# Mutations in a minibinder against prefoldin subunit alpha

The target is prefoldin subunit alpha from Pyrodictiaceae.

Target sequence: MSQAGQSSRTITLEEALEQLSLLESQLNQLQATIREIEVRIAQLTAVEDALASLAEGAEDALIPLDGRGTVLVPASIKKLERILVHAGLNVFVEVDREKALEYLRDEKAALSKLLDAYSREYARLAQYYSALRSAIESALQAAPPQAKSQQSQQ

Starting binder sequence: MSPFEILREMLSKEAEIAHFTKQSDKEENRKILRELIEQIKEEAEEEDDEISAVFSPALKFLEDVLESNDEDVYVAVS

All structures and binding outcomes here are computed predictions, and none comes from an experiment.

## The binder's helices and connecting loops

The first candidate, p.Pro3Glu + p.Lys60Tyr, is predicted to be neutral relative to the starting design. Binder position 3 makes no stable contact with either side chain. Lys60, in the binder's third helix, forms a salt bridge with target Glu102 but also lies near the like-charged Lys99. Tyrosine loses both interactions, which may offset each other, and binder Pro57 loses contact with target Tyr103. The starting design remains the running best.

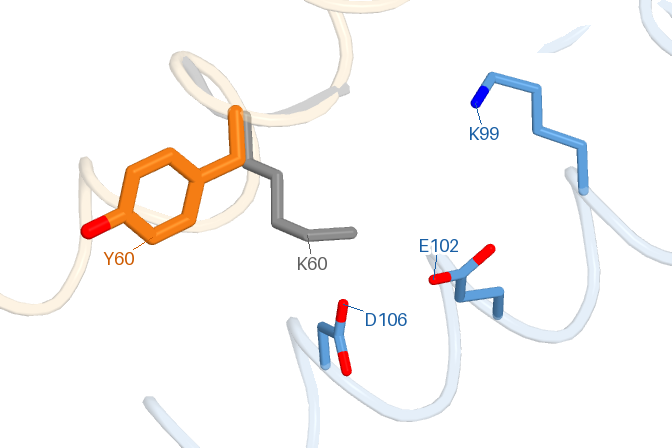
p.Lys60Tyr near target Lys99, Glu102 and Asp106, with the old side chain gray, the new one orange and target residues blue. In every panel, a dashed line is a polar contact in that particular model; the text counts only contacts that most of the models share.

The combination p.Leu11Phe + p.Leu33Phe + p.Glu71Gly + p.Asp72Gln is predicted to bind worse and yields no reliable pose. Beforehand, the two leucines contribute little direct contact. In the binder's loop, Glu71 forms a salt bridge with target Arg82, and Asp72 hydrogen-bonds with target Glu94 through the backbone. Disturbing this loop or crowding the binder's core with phenylalanines could each be responsible.

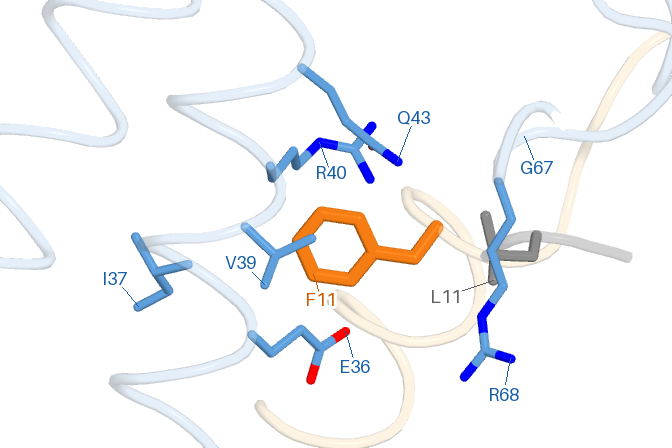
p.Leu11Phe laid onto the earlier pose, near target Glu36, Ile37 and Arg40.

For p.Ile6Tyr + p.Glu14Lys, the prediction is neutral. Neither position, in the binder's first helix and the following loop, engages the target consistently before or after. The pose moves, but without apparent benefit.

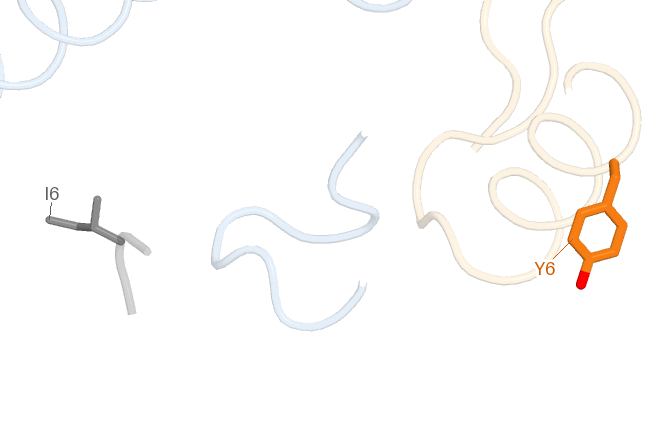
p.Ile6Tyr with the old binder laid onto the new pose and no target residue close enough to draw.

Next, p.Ile6Val + p.Phe61Tyr + p.Glu71Gln + p.Asp72Tyr is predicted to be strongly deleterious, with no dependable pose. Binder Phe61 ordinarily sits among target Val85, Val93, Val95, Lys99 and Tyr103. A hydroxyl may be costly to bury in this largely nonpolar pocket, although the charge at binder position 71 disappears at the same time and the effects cannot be separated.

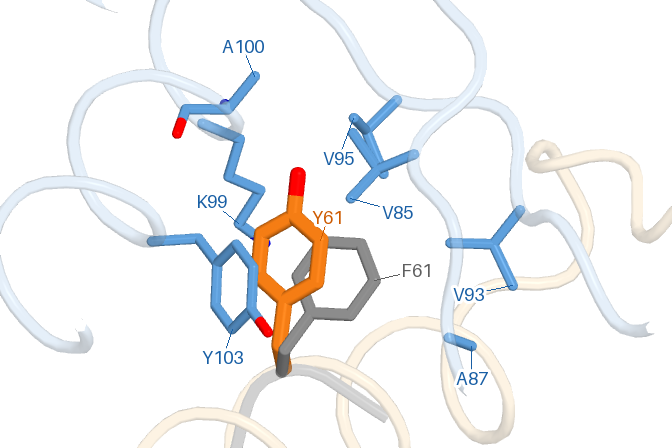
p.Phe61Tyr among target Val85, Ala87, Val93, Val95, Lys99 and Tyr103.

The candidate p.Ile32Arg + p.Glu50Trp + p.Glu71Asp + p.Val73Ala is predicted to bind worse, and its placement is uncertain. Arginine puts a charge where binder Ile32 rests against target Val91, while tryptophan adds bulk where binder Glu50 only grazes target Leu114, Ala117 and Tyr118. The other mutations shorten the partner of target Arg82 and trim a valine with marginal contacts. Any of these could contribute.

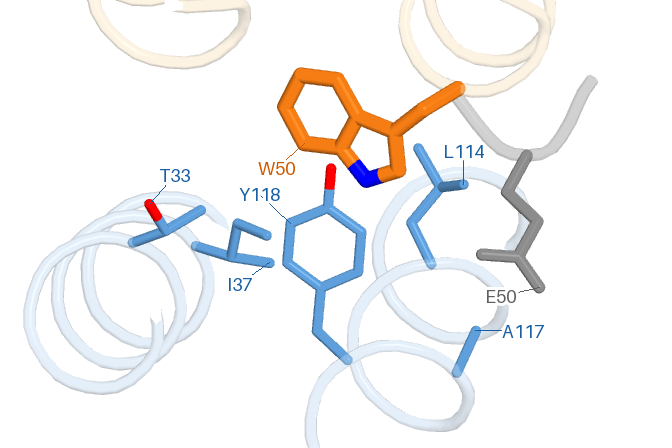
p.Glu50Trp near target Leu114, Ala117 and Tyr118.

With p.Ile6Gln + p.Glu14Trp + p.Ala15Asp + p.Ile51Val, predicted binding is essentially unchanged. In a shifted pose, binder Trp14 reaches target Leu65, and binder Val51 settles against target Tyr118, which the isoleucine only brushed. Binder positions 6 and 15 remain without stable contacts. The added packing brings no net gain, and the starting design is retained.

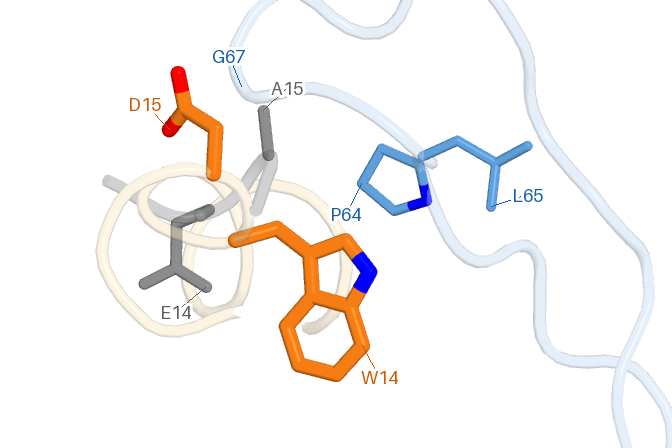
p.Glu14Trp + p.Ala15Asp near target Pro64, Leu65 and Gly67, with the old binder laid onto the new pose.

## The target's helical face and strand hairpin

The pair p.Leu7Val + p.Val54Leu is predicted to be beneficial and becomes the running best. Binder Leu7 has no stable contact, whereas Val7 nestles against target Thr33, Ile37, Leu114 and Tyr118. In the binder's third helix, Leu54 extends the valine's contact with target Leu114 to Ala110 and Leu111. Binder Phe4 also joins the interface, touching target Gln29 and Tyr118 and hydrogen-bonding through its backbone to Thr33. The paired size changes appear to seat the first helix on a hydrophobic surface of the target's helices, though neither is tested alone.

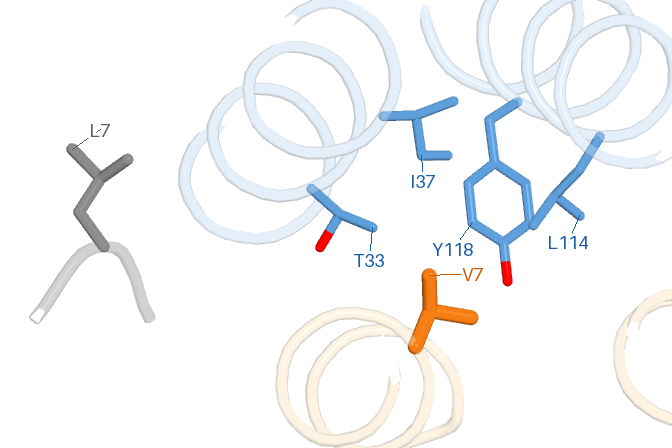
p.Leu7Val near target Thr33, Ile37, Leu114 and Tyr118, with the old binder laid onto the new pose.

Against this running best, p.Glu5Asn + p.Leu36Phe + p.Ala58Gly + p.Tyr74Leu is predicted to bind much worse. Binder Phe36 touches the same target hairpin residues as leucine: Ala87, Gly88, Leu89 and Val91. However, neighboring binder residues Ile32 and Gln39 lose their hairpin contacts, suggesting that the ring holds the second helix away. Binder Leu74 lacks the tyrosine's hydrogen bonds with target Phe92 and Glu94, and the Phe4 bond to target Thr33 disappears. Positions 5 and 58 have little contact either way, though glycine may destabilize its helix. A new salt bridge from binder Lys22 to target Glu94 does not compensate.

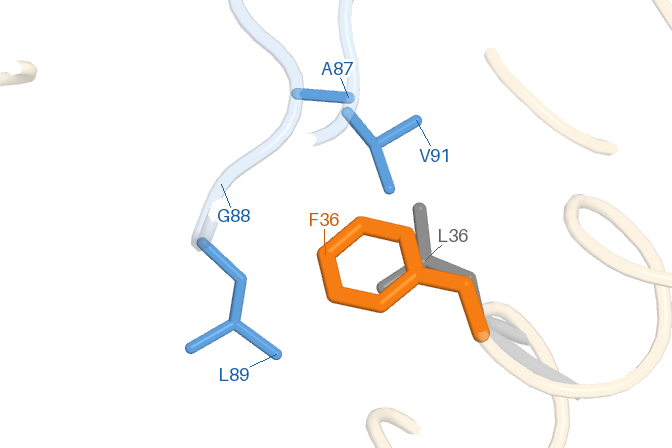
p.Leu36Phe beside target Ala87, Gly88, Leu89 and Val91.

A strongly deleterious effect is predicted for p.Phe4Leu + p.Glu16Ala + p.Ile32Thr + p.Leu36Phe. Binder Leu4 loses contact with target Gln29 and the backbone bond to Thr33. Binder Ala16 no longer hydrogen-bonds to target Asn90, and the more polar Thr32 scarcely reaches target Val91. Binder Ala15 also leaves target His86 and Phe92. Phe36 again keeps the leucine's contacts while Gln39 loses target Leu89, which casts suspicion on the ring without isolating it.

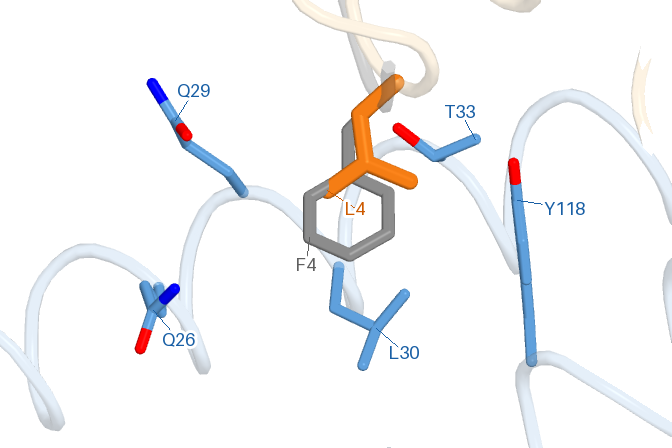
p.Phe4Leu near target Gln29, Leu30, Thr33 and Tyr118.

The candidate p.Phe20Leu + p.Leu36His is predicted to be neutral. Binder Leu20 preserves the contact with target Phe92. Binder His36 still lies against the hairpin and adds hydrogen bonds to the backbone of target Ala87 and Gly88, while binder Ile32 and Pro57 lose contact with target Val91 and Tyr103, respectively. A ring can therefore be accommodated at position 36, perhaps when hydrogen bonding offsets lost packing. The running best is unchanged.

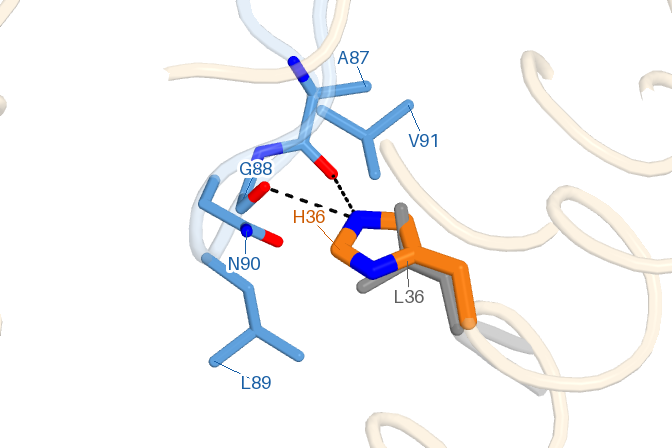
p.Leu36His beside target Ala87, Gly88, Leu89, Asn90 and Val91.

Predicted binding is much worse for p.Leu36Arg + p.Leu54Tyr, which has no reliable pose. Both binder leucines occupy nonpolar sites, one on the hairpin and one against target Ala110, Leu111 and Leu114. A long charged side chain and a bulky phenol plausibly fit these sites poorly.

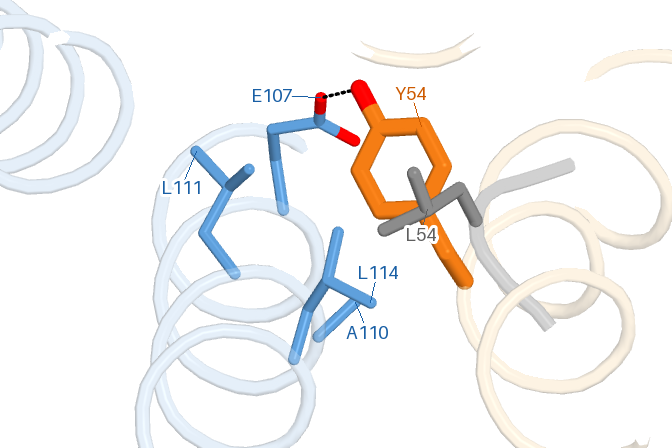
p.Leu54Tyr near target Glu107, Ala110, Leu111 and Leu114.

## The aromatic contacts and their surroundings

The pair p.Ala58Leu + p.Phe61His is predicted to be strongly deleterious and cannot be placed with confidence. Histidine brings polar atoms into the target pocket that binder Phe61 fills, echoing the earlier tyrosine. Leucine at binder position 58 may also crowd target Tyr103, which alanine only skims.

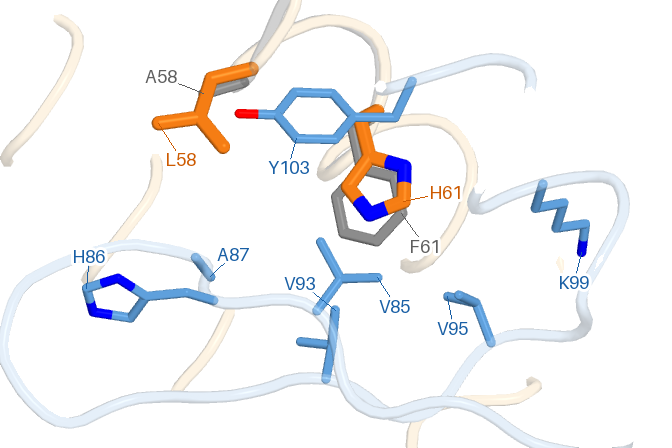
p.Ala58Leu + p.Phe61His near target Val85, Val93, Val95 and Tyr103.

With p.Phe4Tyr + p.Ala15Pro, the binder is predicted to bind better, and both mutations enter the running best. Binder Tyr4 retains the phenylalanine's contacts with target Gln29, Leu30, Thr33 and Tyr118, and Pro15 retains the alanine's contacts with target His86 and Phe92. Binder Ala76 gains a backbone hydrogen bond to target Asn90. These nearly identical contacts do little to explain the gain, although proline may stiffen the loop in a useful shape.

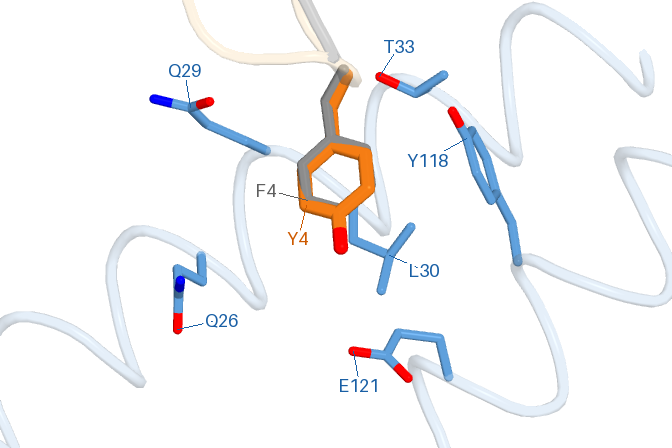
p.Phe4Tyr near target Gln29, Leu30, Thr33, Tyr118 and Glu121.

The candidate p.Pro15Val + p.Phe61Val is predicted to be deleterious. Binder Val15 keeps the proline's contacts, but Val61 reaches only target Tyr103, giving up Val85, Val93, Val95 and Lys99. Binder Ile17 and Glu71 also lose packing against target Phe92 and Val95, respectively. An underfilled pocket is a likely cause, suggesting that position 61 needs size as well as hydrophobicity.

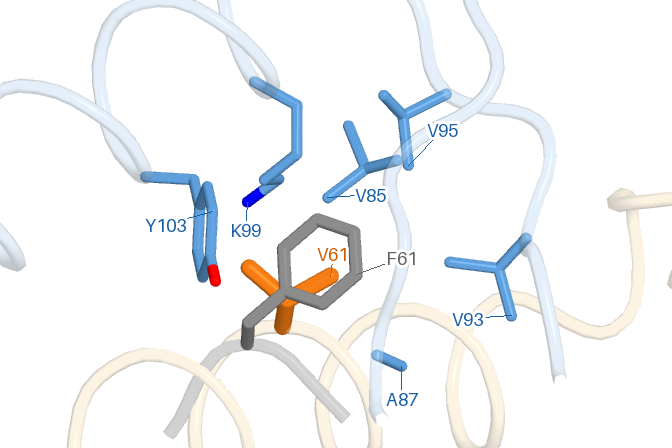
p.Phe61Val near target Val85, Val93, Val95, Lys99 and Tyr103.

For p.Val7Ile + p.Arg8Phe + p.Glu50Ser + p.Leu54Glu, much worse binding is predicted, with no trustworthy pose. In the running best, binder Arg8 hydrogen-bonds to target Thr33 and the Gln29 backbone, which a phenylalanine side chain cannot do. Glutamate introduces charge at the nonpolar site of binder Leu54, and isoleucine enlarges the well-seated Val7. Glu50 has only glancing contacts to lose. Individual contributions remain unresolved.

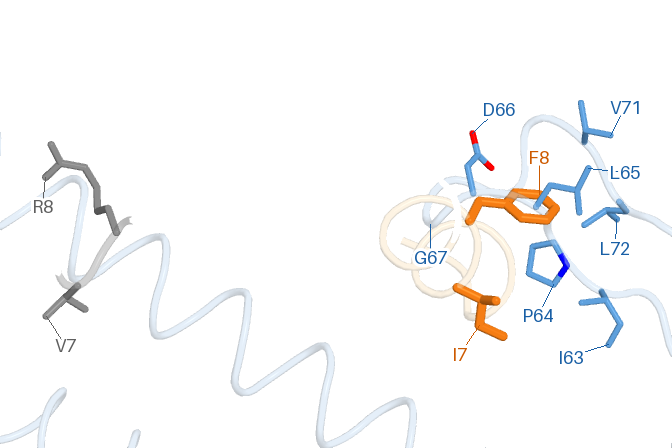
p.Val7Ile + p.Arg8Phe laid onto the earlier pose, with target Ile63 through Gly67, Val71 and Leu72 drawn.

## The paired strands

The mutations p.Tyr74Arg + p.Ala76Ile are predicted to be deleterious. The binder's second strand slides by two residues: position 74 now pairs its backbone with target Glu94 instead of Phe92, position 76 with Phe92 instead of Asn90, and Ser78 with Asn90. Binder Arg74 forms a salt bridge with Glu94, and Ile76 takes over the tyrosine's contact with target Leu84. Binder Asp70 replaces Glu71 as the partner of target Arg82, while Glu71 leaves target Val95. These exchanges do not clearly explain the decline.

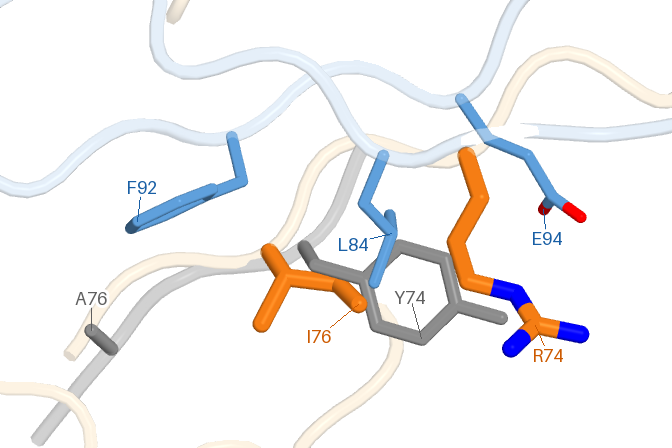
p.Tyr74Arg + p.Ala76Ile near target Leu84, Phe92 and Glu94, with the old binder laid onto the new pose.

The candidate p.Phe20Val + p.Leu62Asn + p.Asp64Glu + p.Tyr74Ser is predicted to be beneficial and becomes the running best. Binder Val20 still touches target Phe92, and Glu64 keeps the salt bridge to target Lys99. Binder Asn62 exchanges packing on target Ala87 for a hydrogen bond to its backbone. Binder Ser74 pairs with target Glu94 and also hydrogen-bonds to its side chain. Elsewhere, binder Lys22 bridges to Glu94, while Glu16 and Asp72 make backbone bonds to target Asn90 and Arg82; Glu71 loses its contacts. The strand slides as in the preceding candidate, so that shift alone cannot explain the gain. The added polar contacts may help, but no mutation is isolated.

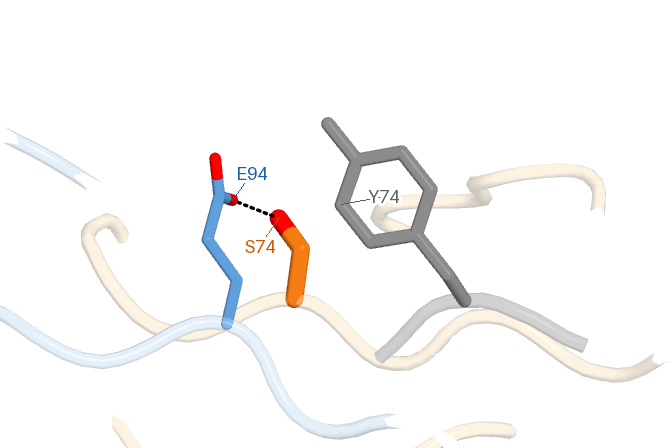
p.Tyr74Ser beside target Glu94, with the old binder laid onto the new pose.

## What the predictions favor

The best design carries p.Phe4Tyr + p.Leu7Val + p.Ala15Pro + p.Phe20Val + p.Val54Leu + p.Leu62Asn + p.Asp64Glu + p.Tyr74Ser. It is predicted to bind much better than the starting design, with a confidently modelled interface.

Final binder sequence: MSPYEIVREMLSKEPEIAHVTKQSDKEENRKILRELIEQIKEEAEEEDDEISALFSPALKFNEEVLESNDEDVSVAVS

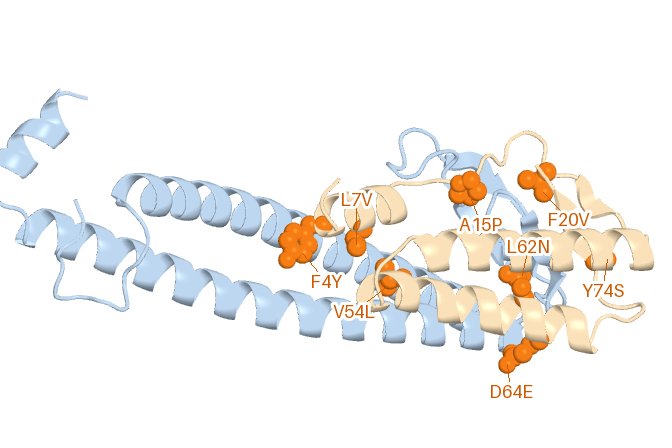
The whole final complex, with the target pale blue, the binder pale orange and side chains differing from the start as orange spheres.

On the target's helices, the predictions favor an aromatic residue at binder position 4, a compact valine at 7, a hydrogen-bonding arginine at 8 and leucine at 54. In the pocket between the target's strands and Tyr103, they favor phenylalanine at binder position 61; every candidate with a smaller or more polar residue there is predicted to bind worse.

At the target's hairpin, the favored binder residues are proline at 15, isoleucine at 32 and leucine at 36, where histidine is also tolerated. Position 20 accepts nonpolar side chains of several sizes. Around these contacts, the predictions favor backbone pairing through binder positions 74, 76 and 78, with serine at 74, asparagine at 62, and charges complementary to target Glu94 and Lys99.

The predictions disfavor candidates with arginine at binder position 32 or 36, phenylalanine at 36, or tyrosine or glutamate at 54. Because every candidate combines mutations, these preferences remain inferences about individual side chains.